# Mutations in an antibody Fv modelled against a Pseudomonadota integrase

The starting design is an antibody Fv whose heavy and light chain loops rest on a largely helical face of an integrase from Pseudomonadota. Every structure and binding outcome described here is computed, and none is measured.

Target sequence: MNIEILLKRSVPGAKKTVEDHIARGQRIAEAIQKNFNISEPWQWQAKHLRWMLQGWANKFSLATQKDYWRTARVLASALDHWPDWEPYLRGQWSPHGVGGRPAKLARGRTDKSKD

Starting design: VH: EVQLVESGGGLVQPGGSLRLSCAASGFTFDDNPIHWVRQAPGKGLEWVASIAPEVSYAYYADSVKGRFTISADTSKNTAYLQMNSLRAEDTAVYYCARKGPPPLTTPGPSQDYWGQGTLVTVSS VL: DIQMTQSPSSLSASVGDRVTITCRASQSIGYNLAWYQQKPGKAPKLLIYSASNLGSGVPSRFSGSRSGTDFTLTISSLQPEDFATYYCQQRYSYPLTFGQGTKVEIK

Backbone model:
Amino acid sequence: MNIEILLKRSVPGAKKTVEDHIARGQRIAEAIQKNFNISEPWQWQAKHLRWMLQGWANKFSLATQKDYWRTARVLASALDHWPDWEPYLRGQWSPHGVGGRPAKLARGRTDKSKD
Amino acid sequence: EVQLVESGGGLVQPGGSLRLSCAASGFTFDDNPIHWVRQAPGKGLEWVASIAPEVSYAYYADSVKGRFTISADTSKNTAYLQMNSLRAEDTAVYYCARKGPPPLTTPGPSQDYWGQGTLVTVSS
Amino acid sequence: DIQMTQSPSSLSASVGDRVTITCRASQSIGYNLAWYQQKPGKAPKLLIYSASNLGSGVPSRFSGSRSGTDFTLTISSLQPEDFATYYCQQRYSYPLTFGQGTKVEIK
């Protein structure tokens, strides 16, 4: 499945924002293909996107790492995986991610995964 | 063959506690979250809680926050739902569920794994 | 929280009929919607994921579609084994909310 087709079907937002996700998504797909020999996004697992964030994207600035996390979220959503994969994709690049500190277990409040 | 088996249901008085277990076999308890979904008699499905065992993240429905705790023991391939301060409205069949891994040659996840359910009755 | 409004709550139809069930999300969820079938005394079975993709072993008479925040499950030719309750679930964000269900009875 083509990254452009996948994301244009599945990503709301301004044209520029969608184009940015497509461009980063294509670079992610190339990196995953080179490292894992997996050419189709439907074959991806959480570990492939985690490797992208923790390993491949680690060479970029934190701002760029956050951009790649946002694109990983959009890709996982388009693949129907976001809620399942989100815990595995947390880190310094994600909301509430602080220097590798894991999210808190079990809170009695609404929307606790963001704390 | 992948299987999920719930246990620990039963009859309990309001304010009481139960611990449910979800024992998994046929896969390693490491990559995908385990979900608890409940269904009150004659009613629809309600998501209750989820845990990502590898990173120990947990999520709860508002209706159970502060009373229920989800946990996982990866060495026993088992997830748990500790239910405290039980109320009559917690009466339901409790299912555990997990998505299977994506197929290598076809798009996206194509099946879920669900246990048979375990009945929890909260009654005087 | 994302509310999923499902309609109708129940319907009766004959074998061979075309049946449609709708589910509306209270906000955009993209294509992140699943349809489940549940028969009495059984766990739910995944029919449709990502709004339109058939689950494993699901007959081709089932299909799903999306228009904005409106989602439709269609059974093109109802069979006796399709007697069940059908649920939508959004898989966009926690909490993973379900619709109220639609009971399909075959006459």

Binder residues carry the prefix H: (heavy) or L: (light), and unprefixed residues belong to the target. Numbering is sequential along each chain. Initially, CDR-H2 covers Pro87 and Tyr88, CDR-L3 lies against Pro83, and H:Lys99 forms salt bridges with Asp80 and Asp84.

## H:Gln111 to Ile

The model predicts improved binding for H:Gln111 to Ile. Neither side chain makes a lasting target contact from this CDR-H3 position, so direct contacts do not explain the gain. The Fv settles differently, suggesting an indirect effect through the loop. This variant becomes the working design.

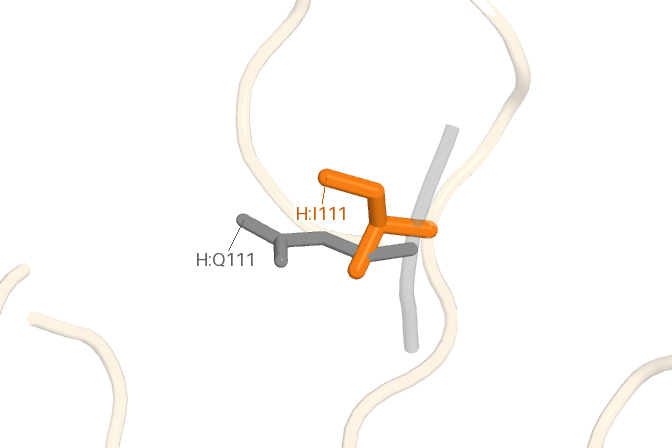
H:Gln111 to Ile has no target residue near enough to draw; close-ups show the old side chain in gray, the new in orange and target residues in blue. Dashes in these pictures mark polar contacts in a single prediction; the text follows the consensus of the predictions, so the two can differ.

## H:Glu54 to Gly and L:Tyr94 to Trp

This variant is predicted to be a better binder. In CDR-H2, H:Glu54 only grazes Tyr88 in the working design, and glycine gives up that contact. In CDR-L3, tryptophan loses the tyrosine's hydrogen bond to the Pro83 backbone but still packs there, its broad ring plausibly suiting proline. New hydrogen bonds join H:Asn32 to Tyr88, H:Tyr57 to Arg101 and L:Ser50 to Asp80. Neither mutation can be credited alone, and both enter the working design.

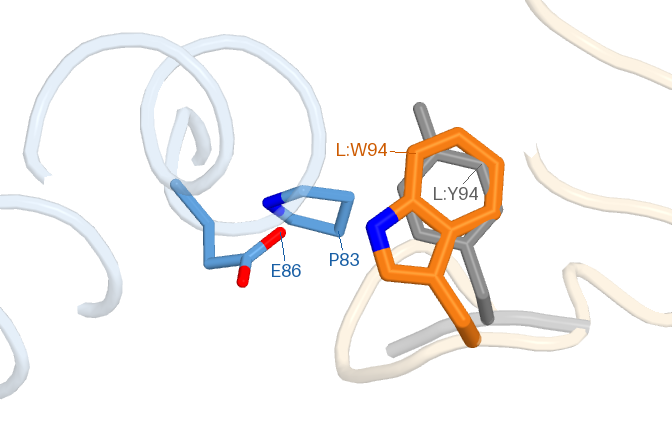
L:Tyr94 to Trp is shown with Pro83 and Glu86, the old binder overlaid on the new pose.

## H:Ser56 to Gly and L:Gly30 to Ser

Predicted affinity with these two mutations is essentially unaltered. Glycine turns a marginal CDR-H2 contact with Ala103 into a backbone hydrogen bond, while the new CDR-L1 serine just reaches Ser10. The loss of hydrogen bonds to Arg101 and Asp80 may offset these gains. Neither mutation is kept.

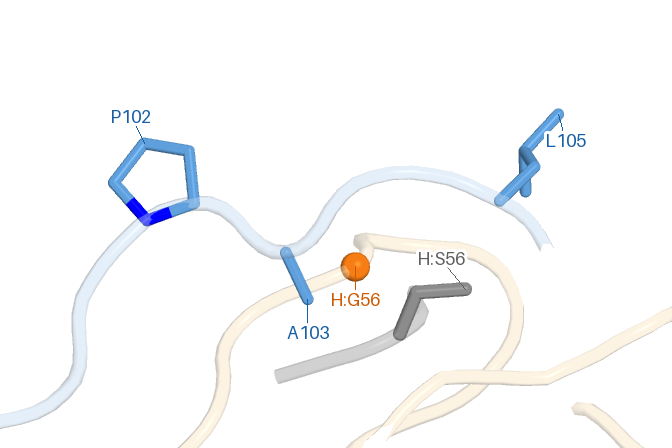
H:Ser56 to Gly is shown with Pro102, Ala103 and Leu105.

## H:Ser56 to Gly alone

If only this mutation is introduced, binding is expected to stay about the same. The backbone bond to Ala103 forms again, but the L:Arg91 salt bridge to Asp84 and the H:Tyr57 bond to Arg101 disappear. The serine side chain appears dispensable, though the working design retains it.

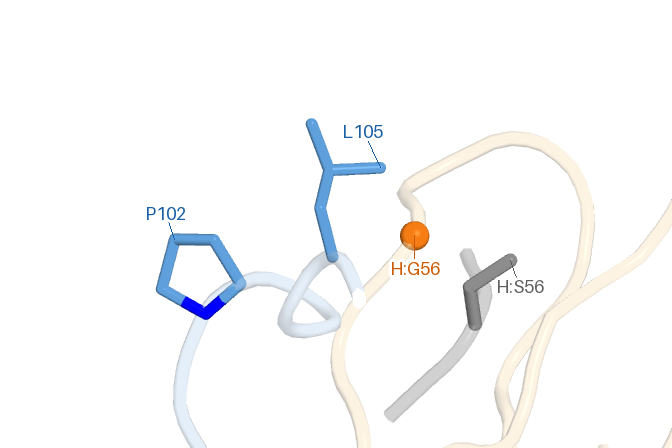
H:Ser56 to Gly is shown with Pro102 and Leu105.

## H:Tyr57 to Lys and H:Leu104 to Tyr

When these mutations are introduced, the modelled complex is weaker. H:Tyr57 in CDR-H2 packs against Pro87, Arg90 and Ala103 and hydrogen bonds to the backbone of Gly99 and Arg101. Lysine loses those bonds and brings a positive charge close to Arg90, a plausible source of repulsion. In CDR-H3, position 104 exchanges a faint Trp42 contact for a backbone bond to Gln43. The pair is discarded.

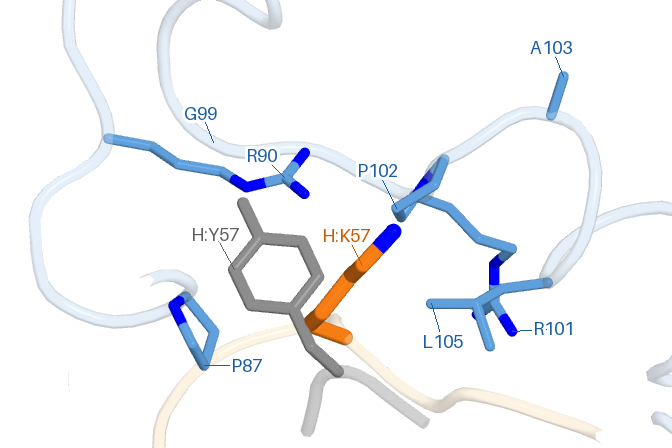
H:Tyr57 to Lys is shown with Pro87, Arg90, Gly99, Arg101 and Ala103.

## H:Asn32 to Leu and H:Val55 to Trp

The model predicts severely impaired binding for this pair. Leucine in CDR-H1 loses the backbone bond that H:Asn32 makes to Tyr88. H:Val55 fits against Pro87 and Tyr88, whereas tryptophan leaves Pro87 and reaches Ala46, and H:Ala52 also loses its Tyr88 contact. The larger side chains may disturb the fit around this helix, although their effects cannot be separated. Both are discarded.

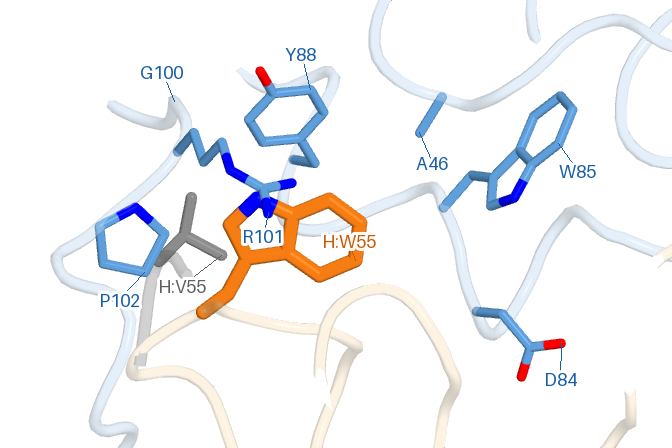
H:Val55 to Trp is shown with neighbours including Ala46, Asp84 and Tyr88.

## H:Asp31 to Gly and H:Pro53 to Arg

This variant is predicted to be a much poorer binder. Glycine removes the CDR-H1 aspartate's salt bridge with Arg50 and its packing on Tyr88. Arginine, like the proline before it, scarcely reaches Tyr88, but H:Asn32, H:Ala52 and H:Val55 all lose contacts with Pro87 or Tyr88. Adding a glycine and removing a proline may loosen both loops. Neither mutation is kept.

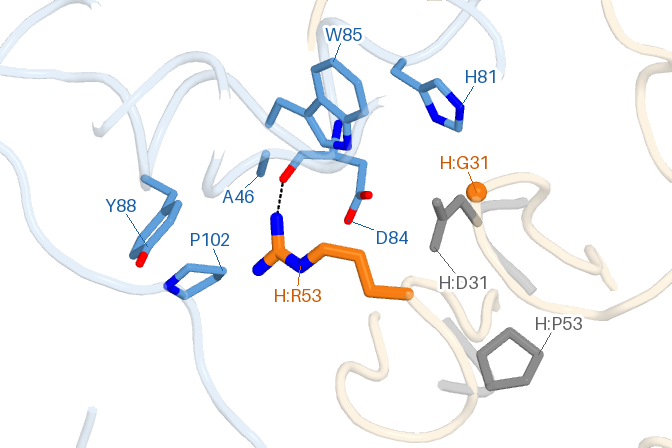
H:Asp31 to Gly and H:Pro53 to Arg are shown with Ala46, Asp84 and Tyr88, the old binder overlaid on the new pose.

## H:Tyr57 to Phe and L:Ser50 to Arg

Predicted affinity with these mutations is reduced. Phenylalanine still packs on Pro87 and Arg90 but, lacking a hydroxyl, makes no bonds to the Gly99 and Arg101 backbone. In CDR-L2, arginine gives up the serine's hydrogen bonds to Asp80 and bonds to the Ala78 backbone, forming no salt bridge despite its charge. Either loss could matter, and the pair is discarded.

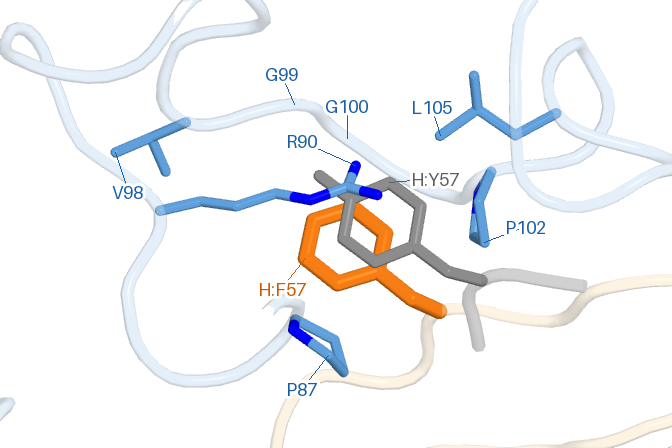
H:Tyr57 to Phe is shown with neighbours including Pro87, Arg90 and Gly99.

## H:Ser56 to Lys and H:Tyr59 to Glu

If these CDR-H2 mutations are introduced, binding is expected to weaken. Lysine loses the serine's slight contact with Ala103. H:Tyr59 packs on Pro87 and hydrogen bonds to Glu86 and Arg90, whereas glutamate holds none of them and may be repelled by Glu86. The tyrosine is the likelier cause, though it is not tested alone. Both mutations are dropped.

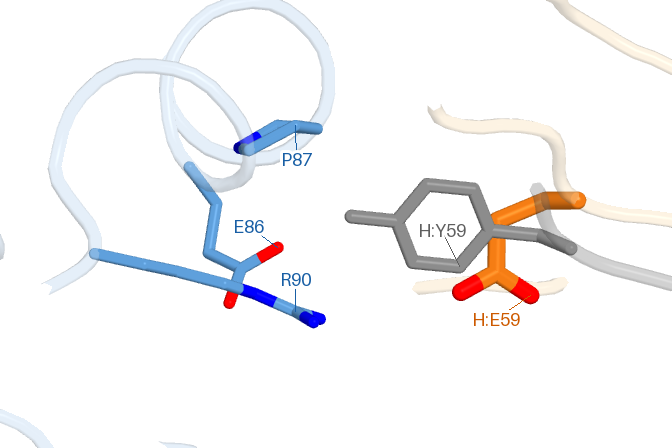
H:Tyr59 to Glu is shown with Glu86, Pro87 and Arg90.

## H:Pro33 to Ala

When this CDR-H1 mutation is introduced, the modelled complex is about as tight as before. Alanine preserves the packing on Asp84 and adds a backbone hydrogen bond to it, plausibly through the amide hydrogen that proline lacks. Bonds to Ser77, Asp80 and Arg101 lapse elsewhere, and the proline stays.

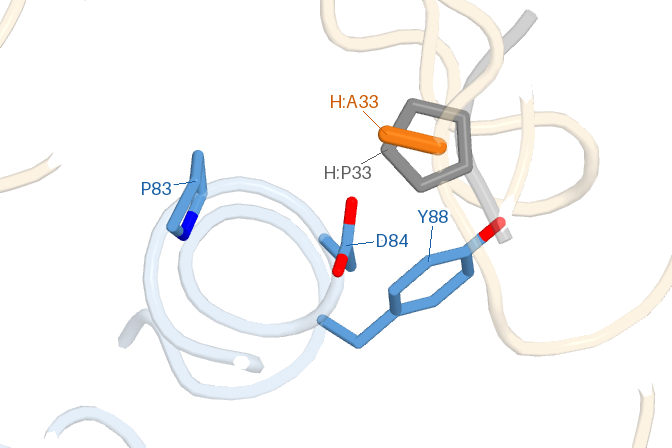
H:Pro33 to Ala is shown with Pro83, Asp84 and Tyr88.

## H:Ala58 to Phe

The model predicts unaltered binding for H:Ala58 to Phe. Alanine has no stable contact, while phenylalanine packs on Gly100 and Arg101 and forms a backbone bond with Gly100. Neighbouring H:Tyr57 loses its Arg101 bond, so CDR-H2 may simply exchange one hold on this loop for another. The mutation is not kept.

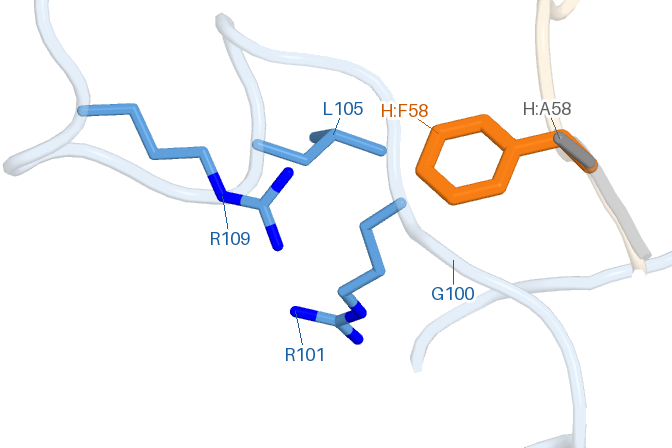
H:Ala58 to Phe is shown with Gly100, Arg101, Leu105 and Arg109.

## H:Ser56 to Thr

This variant is predicted to bind about as well as the working design. Threonine trades a glancing contact with Ala103 for equally faint ones with the C-terminal tail, including Arg109 and Thr110. As with glycine, the position appears to contribute little, and serine remains.

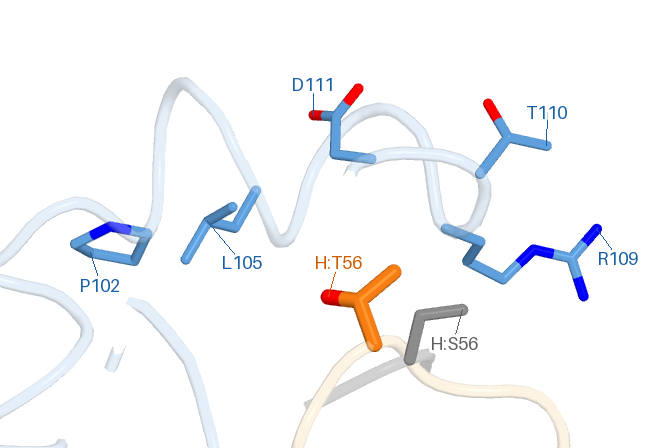
H:Ser56 to Thr is shown with neighbours including Pro102, Arg109 and Thr110.

## L:Tyr31 to Phe

Predicted affinity with this CDR-L1 mutation is much the same. Both rings pack against Arg9, which suggests that the hydroxyl is unnecessary. The working design keeps tyrosine.

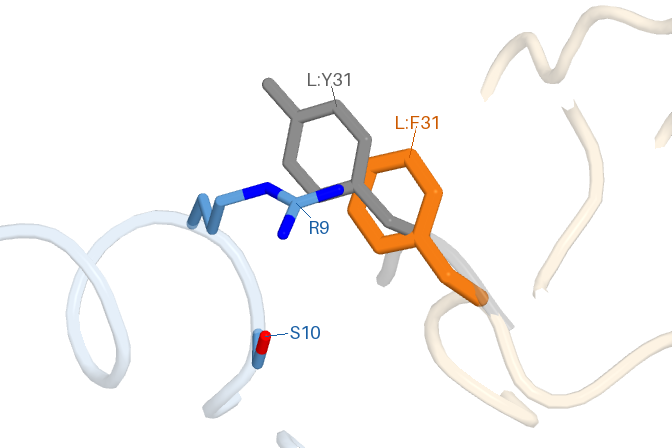
L:Tyr31 to Phe is shown with Arg9 and Ser10.

## H:Asp31 to Trp

If this mutation is introduced, binding is expected to change little. Tryptophan forfeits the Arg50 salt bridge but packs against Ala46, Lys47, Arg50 and Tyr88, and its backbone bonds to Tyr88. Broad packing apparently substitutes for charge pairing, which glycine could not offer. Aspartate is retained.

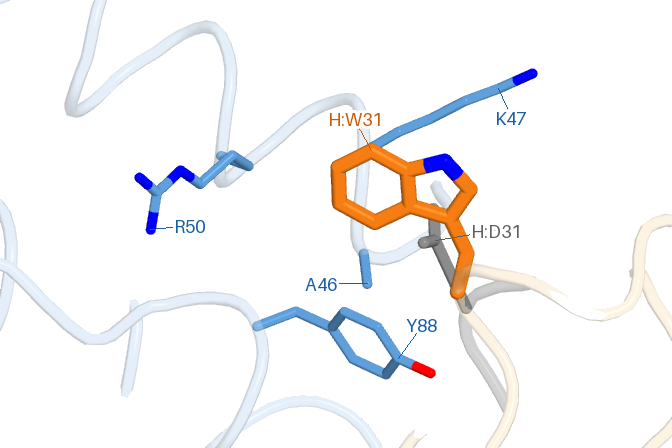
H:Asp31 to Trp is shown with Ala46, Lys47, Arg50 and Tyr88.

## H:Leu104 to Arg

When this CDR-H3 mutation is introduced, the modelled complex is effectively no tighter or weaker. Both side chains only brush Trp42, consistent with a peripheral position. The H:Asn32 bond to Tyr88 disappears without a clear penalty, so it seems inessential by itself. The mutation is not kept.

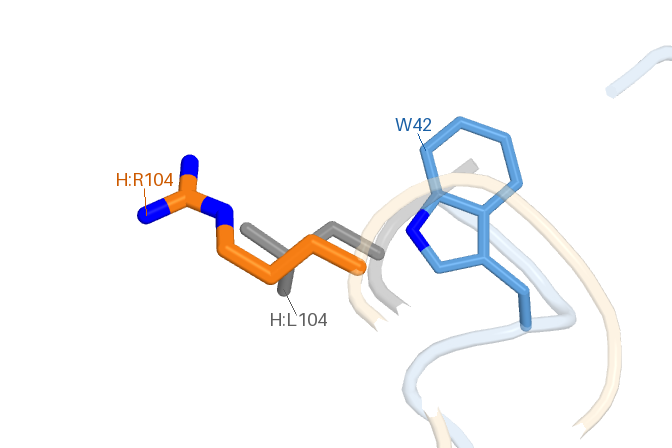
H:Leu104 to Arg is shown with Trp42.

## The resulting design and the target's preferences

The best design carries H:Gln111 to Ile, H:Glu54 to Gly and L:Tyr94 to Trp. Its interface is modelled with confidence, and it is predicted to bind far better than the starting design.

Final design: VH: EVQLVESGGGLVQPGGSLRLSCAASGFTFDDNPIHWVRQAPGKGLEWVASIAPGVSYAYYADSVKGRFTISADTSKNTAYLQMNSLRAEDTAVYYCARKGPPPLTTPGPSIDYWGQGTLVTVSS VL: DIQMTQSPSSLSASVGDRVTITCRASQSIGYNLAWYQQKPGKAPKLLIYSASNLGSGVPSRFSGSRSGTDFTLTISSLQPEDFATYYCQQRYSWPLTFGQGTKVEIK

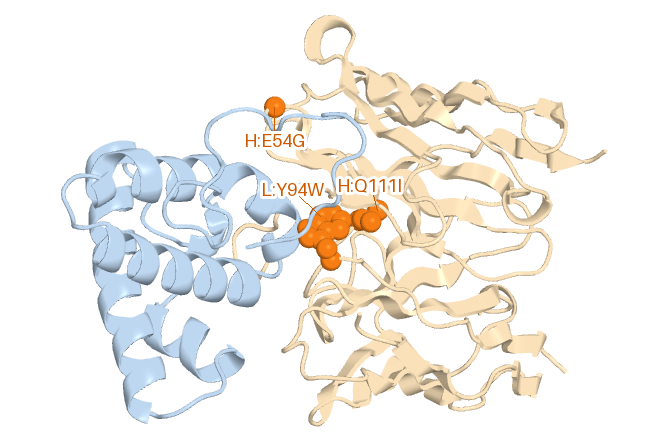
The final complex shows the target in pale blue, the binder in pale orange and the mutated side chains as orange spheres.

The predictions favor a close fit around the helical stretch from Pro83 to Tyr88. Compact H:Ala52 and H:Val55 cover Pro87 and Tyr88, while L:Trp94 and L:Leu96 supply hydrophobic packing on Pro83. Tyrosines at H:57 and H:59 combine ring packing with hydrogen bonding around Glu86, Arg90 and the loop beyond. Small polar L:Asn32 and L:Ser50 engage Asp80, and L:Arg91 pairs with Asp84. Near Arg50, H:31 accepts either an acid or a large aromatic ring.

The predictions disfavor replacing either CDR-H2 tyrosine, placing positive charge beside Arg90, and crowding or loosening the loops around Tyr88, although each warning rests on paired mutations. Changes at the periphery, or extra contacts gained at the expense of others, bring no predicted benefit.